# Mutational analysis of a minibinder against a bacterial DUF469 domain-containing protein

Target, the DUF469 domain-containing protein: MKKRLRKKLRLGEFREYGFEIAFATDPRVSAATRNSVLDEFIEMIESRNLQFGGGGLREYSGFVAGPWRGSATDEDRQAVLQWLHAQAEIVAAKAGPMRDAWHG

Starting minibinder, 78 residues: MKEILDEIKKELKKSSNKKEAKKKIEEFVKKLDKLKLSEEELKKITEKLFLIVRKYIPGKVTISFNIDGFGIRINASN

The two are predicted to dock like this:
């Protein structure tokens, strides 16, 4: 079976790519600041027409997905990382490889 | 943990609209708060819950948690 046929036949579903994301806040910032940083991250994700599921207390992780029936792109992945690196309160950030959201 | 996720999946299948589904998700996350899960368990279950919910609910979905609890954003799409 060729890639094109596998794509068409795969469980009758449309593939939806996304990526895992993880970031850590400076341990010296307050809980209120950490909550605000997460809120701003979610707003940035949604401004790109993306979705997020995840969380944390001081270190945060989760999955970034595209719009309903769509995919996130590597451009989205790079933009999210750039945004995280630009935040003074964030001391570490990494993104996983693009992967199919349907296979966990 | 699988049993908990199967419960919410059943409830979402029964839901007839986004408002009903959102209420069921909110009730589900309140149950999670009572289980006193570790941070690692919360991260895993939240990601899995998010992936389940977006399968059944069209539109923008974000499910998050922080030290103060869960945030659930389900915005209308057409």
């Amino acid at each position: 079976m060729k890639k094109r046929l596998r794509k068409k036949l795969r469980l009758g579903e449309f593939r939806e790519y996304g990526f895992e994301i993880a970031f850590a806040t400076d341990p010296r910032v307050s809980a209120a600041t950490r909550n605000s940083v997460l809120d701003e991250f979610i707003e940035m994700i949604e401004s790109r027409n993306l979705q997020f599921g995840g969380g944390g207390l001081r270190e945060y992780s989760g999955f970034v997905a595209g719009p309903w029936r769509g995919s996130a792109t590597d451009e989205d992945r790079q933009a999210v990382l750039q945004w995280l690196h630009a935040q003074a309160e964030i001391v570490a950030a990494k993104a996983g490889p693009m992967r199919d959201a349907w296979h966990g | 943990m699988k049993e908990i996720l199967d419960e919410i999946k059943k409830e979402l299948k029964k839901s007839s609209n986004k408002k009903e589904a959102k209420k069921k998700i909110e009730e589900f996350v309140k149950k999670l708060d009572k289980l006193k899960l570790s941070e690692e368990e919360l991260k895993k279950i939240t990601e899995k819950l998010f992936l389940i919910v977006r399968k059944y609910i069209p539109g923008k979905v974000t499910i998050s948690f922080n030290i103060d609890g869960f945030g659930i954003r389900i915005n209308a799409s057409n």

The site centred on a target strand running from Gln51 and Phe52 into a stretch of glycines, with Asn35, Ile42 and Glu46 on a neighbouring helix. The binder paired its first strand with this target strand and laid its third helix across target Phe63 and Ala65.

Structures and outcomes alike came from a model's predictions of the interface, with nothing measured in the laboratory. Each step mutated the working design, the best binder so far, and was compared with it.

## 1. Pro58Phe and Phe65His

Pro58Phe with Phe65His performed on a par with the starting design, which was retained. Loop position 58 still lay against target Trp68. Strand residue His65 stopped packing against target Gly54 but preserved the backbone hydrogen bonds to Gly54 and Gly56.

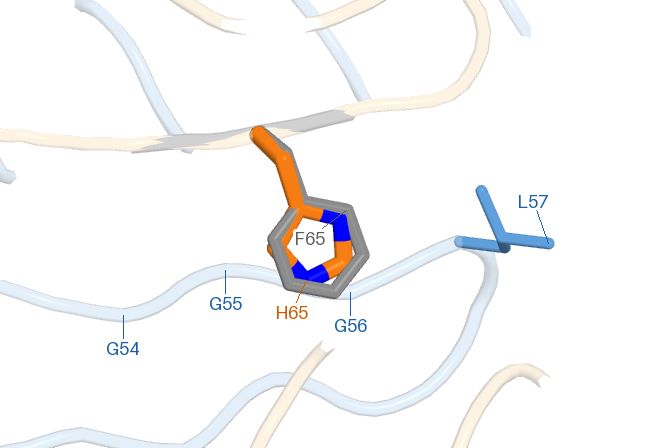
Phe65His beside target Gly54 to Leu57, with the old side chain gray, the new one orange and target residues blue. The close-ups each come from a single predicted structure, whose polar contacts are dashed; the text follows the consensus of the predictions, so the two can differ.

## 2. Pro58Lys, Val61Arg and Thr62Ser

Together, Pro58Lys, Val61Arg and Thr62Ser greatly underperformed in silico. Lys58 left target Trp68, and Ser62, lacking threonine's methyl group, no longer rested on target Ile42 and Phe52. Although the Arg61 backbone bonded to target Gln51, the binder shifted and Ile63 lost its pairing with target Phe52.

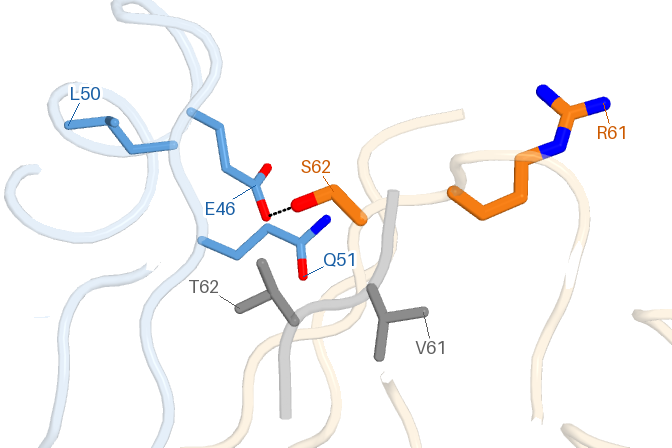
Thr62Ser and Val61Arg near target Glu46 and Gln51, with the old binder superimposed on the new pose.

## 3. Glu47Lys and Thr62Ile

Glu47Lys with Thr62Ile outperformed the working design in silico and was carried forward. On the helix, Lys47 turned a like-charge encounter with target Glu20 into a salt bridge, while doing the reverse at target Arg99. On the strand, Ile62 traded a hydrogen bond to target Glu46 for broader packing across Ile42, Glu46, Gln51 and Phe52. A larger nonpolar group plausibly suited this patch, but neither mutation was tested alone.

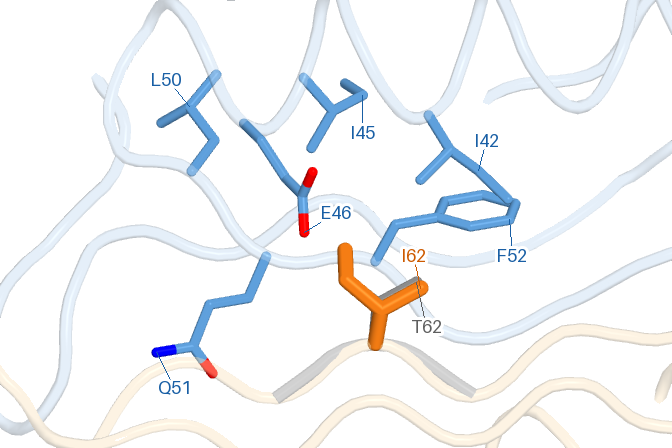
Thr62Ile among target Ile42, Glu46, Gln51 and Phe52.

## 4. Phe65Tyr

Phe65Tyr underperformed in silico. Tyrosine retained the contacts with the target glycines, but binder Glu39 and Lys43 lost hydrogen bonds to the backbone of target Leu57 and Glu59. Accommodating the added hydroxyl may have disturbed the binder helix.

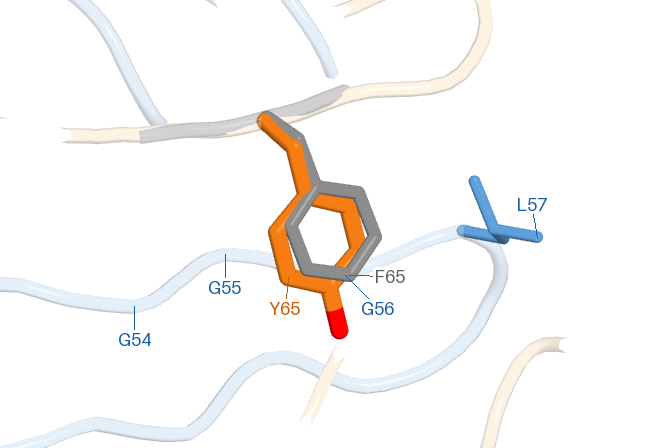
Phe65Tyr against target Gly54 to Leu57.

## 5. Glu39Thr, Leu51Arg and Phe65Val

The variant carrying Glu39Thr, Leu51Arg and Phe65Val underperformed by a wide margin in silico. On the helix, Thr39 lost target Leu57 and Arg51 lost target Phe63. Val65 maintained strand pairing but no longer covered the target glycines. Any of these losses could have contributed.

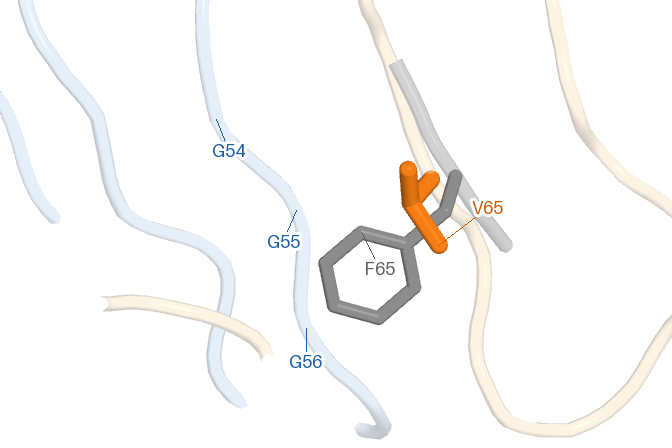
Phe65Val beside target Gly54, Gly55 and Gly56.

## 6. Glu39Ile, Lys55Phe and Phe65His

Glu39Ile, Lys55Phe and Phe65His jointly underperformed heavily in silico. Ile39 touched target Leu57 but could not replace glutamate's hydrogen bond, Phe55 stayed on target Trp102, and His65 lost the backbone bond to target Gly56. Since His65 was tolerated in step 1, the other mutations or the combination were probably responsible.

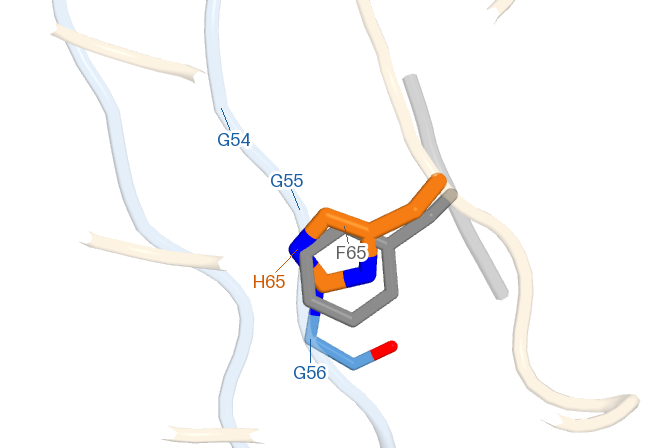
Phe65His alongside target Gly54, Gly55 and Gly56.

## 7. Glu39Leu, Arg54Trp and Ile62Leu

With Glu39Leu, Arg54Trp and Ile62Leu, the binder greatly underperformed in silico. Helix residue Trp54 reached target Ala101 and Trp102 but gave up arginine's salt bridge to target Glu16 and hydrogen bonds to Gln51 and Pro67. Leu39 lost the hydrogen bond to target Leu57, whereas Leu62 kept isoleucine's partners. The lost polar interactions offered the likeliest explanation.

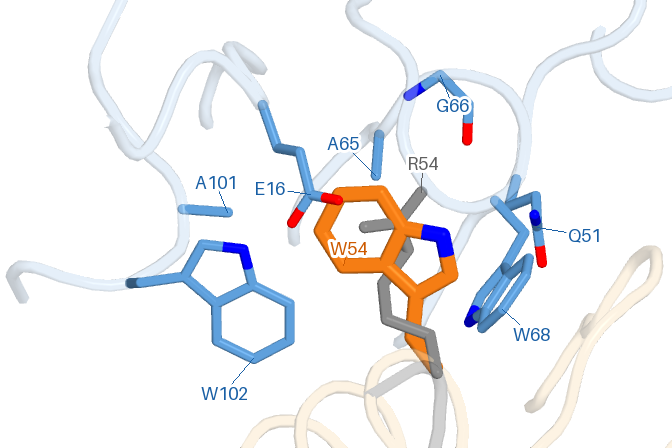
Arg54Trp among target Glu16, Gln51, Ala101 and Trp102.

## 8. Phe50Asn

On its own, Phe50Asn underperformed in silico. The ring had projected from the helix over target Gln51, Phe52, Gly53 and Ala65; asparagine covered only Phe52 and Gly53. Its new hydrogen bond to the target Phe52 backbone apparently did not compensate for the lost nonpolar surface.

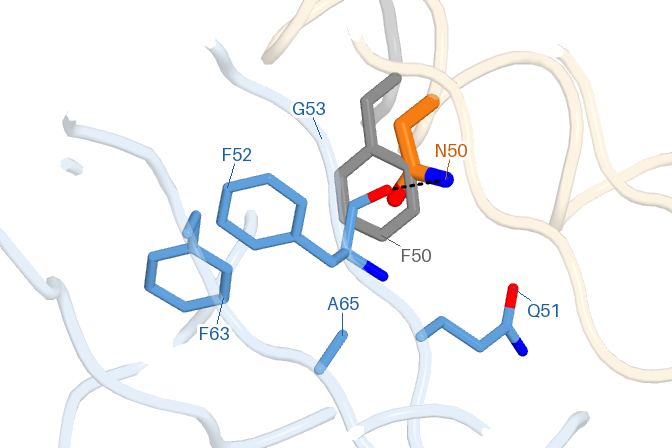
Phe50Asn facing target Gln51, Phe52, Gly53 and Ala65.

## 9. Gly59Met, Lys60Asn and Phe65Ser

The combination of Gly59Met, Lys60Asn and Phe65Ser underperformed severely in silico. Asn60 formed hydrogen bonds to target Glu46 and Phe52, and Ser65 to target Arg34 and Leu57. However, the binder moved, Met59 lost the backbone bond to target Gln51, and Ser65 no longer paired with target Gly54, suggesting a poorer fit along the strand.

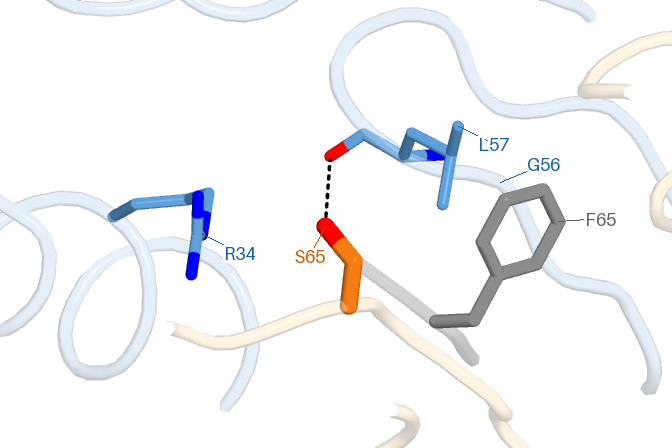
Phe65Ser near target Arg34, Gly56 and Leu57, with the old binder overlaid on the new pose.

## 10. Arg54Phe, Lys55Val and Asn66Leu

A design bearing Arg54Phe, Lys55Val and Asn66Leu greatly underperformed in silico. Phe54 touched target Glu16 and Gln51 without arginine's polar bonds, echoing step 7. Val55 remained against target Trp102, but the pose changed and binder loop residues Leu66 and Asp68 both lost hydrogen bonds to target Asn35.

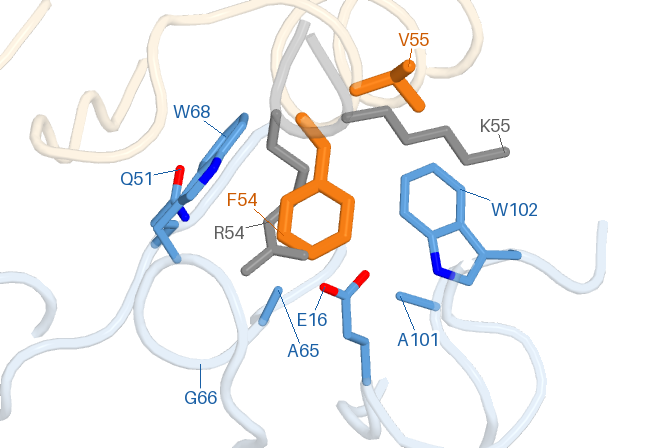
Arg54Phe and Lys55Val near target Glu16, Gln51 and Trp102.

## 11. Asn66Gly

Asn66Gly roughly matched the working design in silico and was not adopted. The hydrogen bond to target Asn35 disappeared, while binder Ile67 gained contact with target Ala31. The asparagine side chain therefore seemed dispensable.

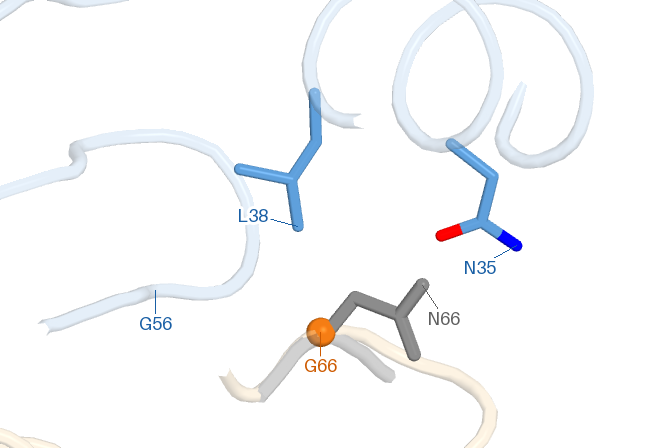
Asn66Gly near target Asn35, Leu38 and Gly56.

## 12. Lys55Phe, Ile62Arg and Asn66Tyr

Introduced together, Lys55Phe, Ile62Arg and Asn66Tyr underperformed in silico. Arg62 took over binder Arg73's salt bridge with target Glu46 and gave up packing on target Gln51 and Phe52. Tyr66 bonded to target Asp39, but Phe55 left target Trp102 and binder Phe65 lost its bond to target Gly56. These losses apparently outweighed the new contacts.

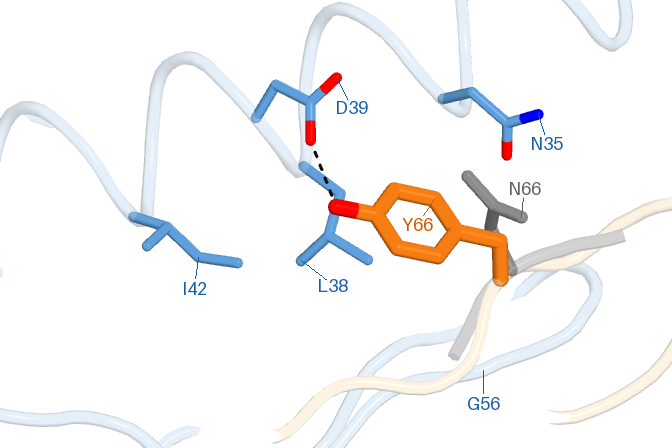
Asn66Tyr beside target Asn35, Leu38 and Asp39.

## 13. Tyr56Ile

Tyr56Ile outperformed the working design in silico and was kept. At this helix position, tyrosine had no consistent target contact and isoleucine only grazed target Trp68, so the contacts did not explain the gain.

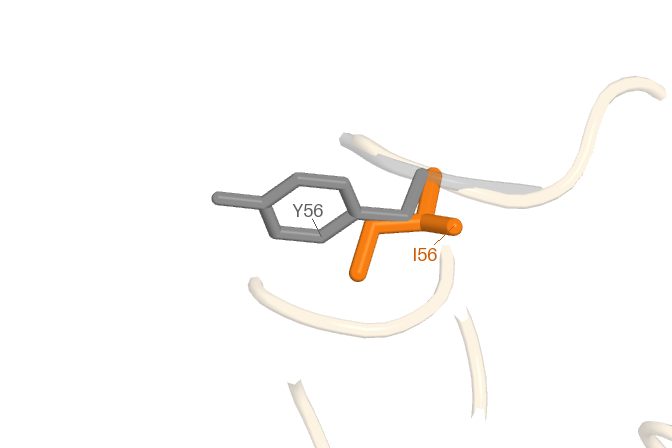
Tyr56Ile, with no target residue near enough to be drawn.

## 14. Phe65Trp and Asn66Ile

Phe65Trp paired with Asn66Ile underperformed by a large margin in silico. Trp65 preserved strand pairing, but its packing moved from target Gly54 towards Leu57, and Ile66 lost target Asn35. Because that loss was tolerated in step 11, the bulky indole or the branched isoleucine may have fitted poorly.

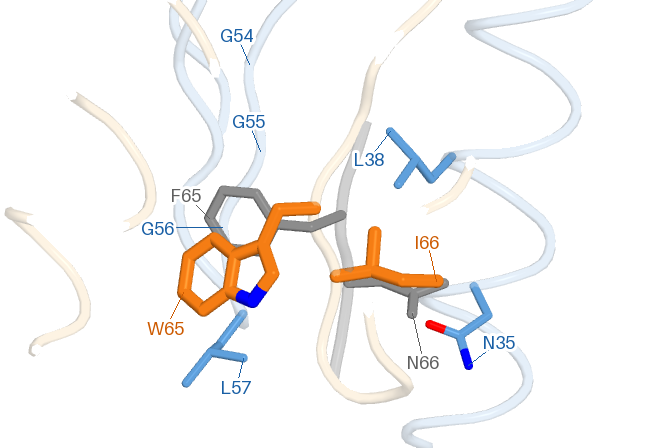
Phe65Trp and Asn66Ile near target Asn35 and Gly54 to Leu57.

## 15. Lys55Arg, Lys60Arg and Asn66Ser

The variant with Lys55Arg, Lys60Arg and Asn66Ser outperformed the working design in silico and replaced it. Strand residue Arg60 kept contact with target Asn49 and added a salt bridge to target Glu46. Arg55 stayed on target Trp102, while Ser66 largely released target Asn35. The new bridge was a plausible, though unisolated, source of the gain.

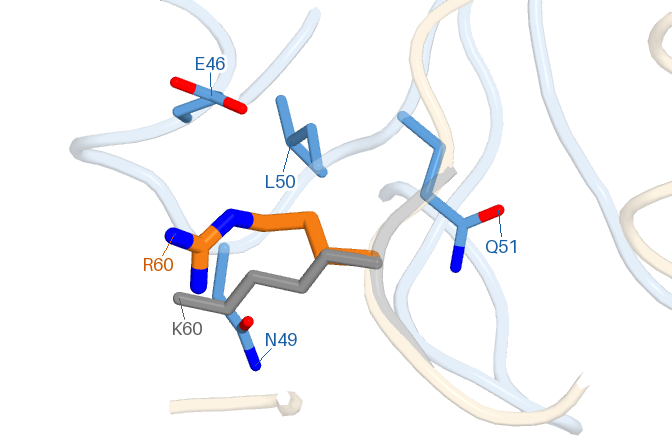
Lys60Arg beside target Glu46 and Asn49.

## 16. Arg55His

Arg55His made little difference in silico, and arginine was retained. Both side chains lay against target Trp102, suggesting that this contact did not require a full positive charge.

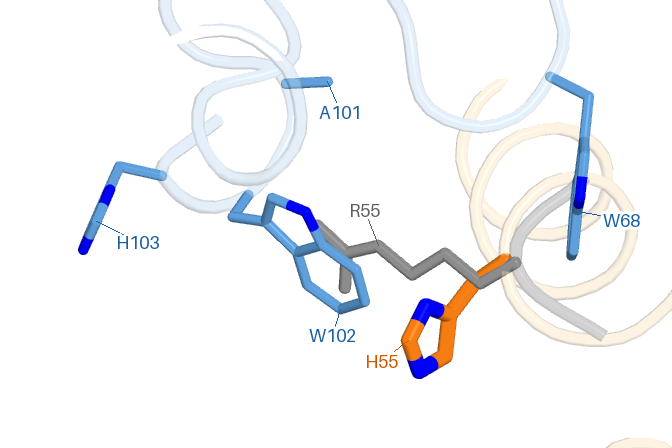
Arg55His near target Trp68 and Trp102.

## 17. Asn17Ser and Ile67Glu

Asn17Ser with Ile67Glu was about level with the working design in silico and was set aside. Position 17 lay outside the interface. Glu67 formed a salt bridge with target Arg34 and touched target Leu57, gains perhaps offset by the cost of desolvating its charge.

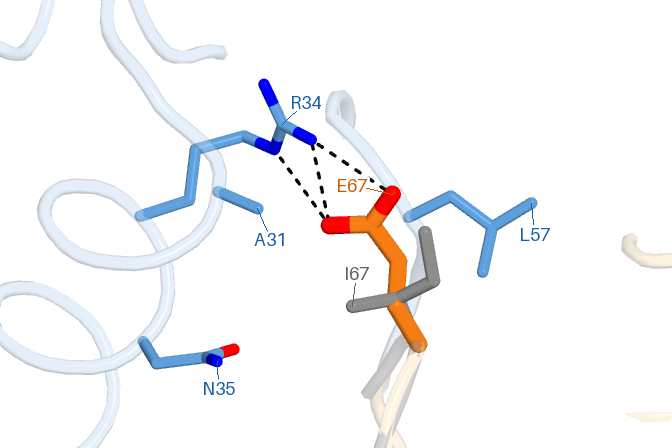
Ile67Glu near target Arg34 and Leu57.

## The resulting design and the target's preferences

The best design emerged from step 15 and carried Glu47Lys, Lys55Arg, Tyr56Ile, Lys60Arg, Thr62Ile and Asn66Ser. It far outperformed the starting design in silico, with a confidently predicted interface.

Final sequence: MKEILDEIKKELKKSSNKKEAKKKIEEFVKKLDKLKLSEEELKKITKKLFLIVRRIIPGRVIISFSIDGFGIRINASN

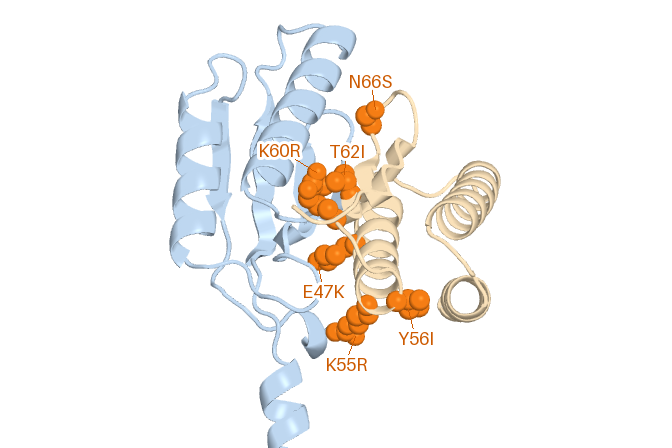
The final complex, with the target pale blue, the binder pale orange and side chains differing from the start as orange spheres.

The predictions favored a binder strand pairing with target Phe52, Gly54 and Gly56 through the backbones of positions 61, 63 and 65. Preferred side chains along it were arginine at 60 for target Glu46, nonpolar isoleucine at 62 for target Ile42 and Phe52, and phenylalanine at 65, whose flat ring could cover the target glycines.

On the binder helix, they favored aromatic Phe50 over the target strand, Leu51 on target Phe63, Glu39 bonding to the target Leu57 backbone, and positive Lys47 and Arg54 facing target Glu20 and Glu16, respectively. Ile56 helped without an evident interface role. Of these preferences, only those at 50, 56 and 65 were isolated by single mutations.

Binder positions 55, 66 and 67 tolerated some variation. The predictions argued against a small polar residue at 50 or tyrosine at 65 and, less directly, against small residues or tryptophan at 65, serine or arginine at 62, aromatics at 54 and loss of Glu39. New contacts generally did not help when they came at the expense of strand pairing or the packing around it.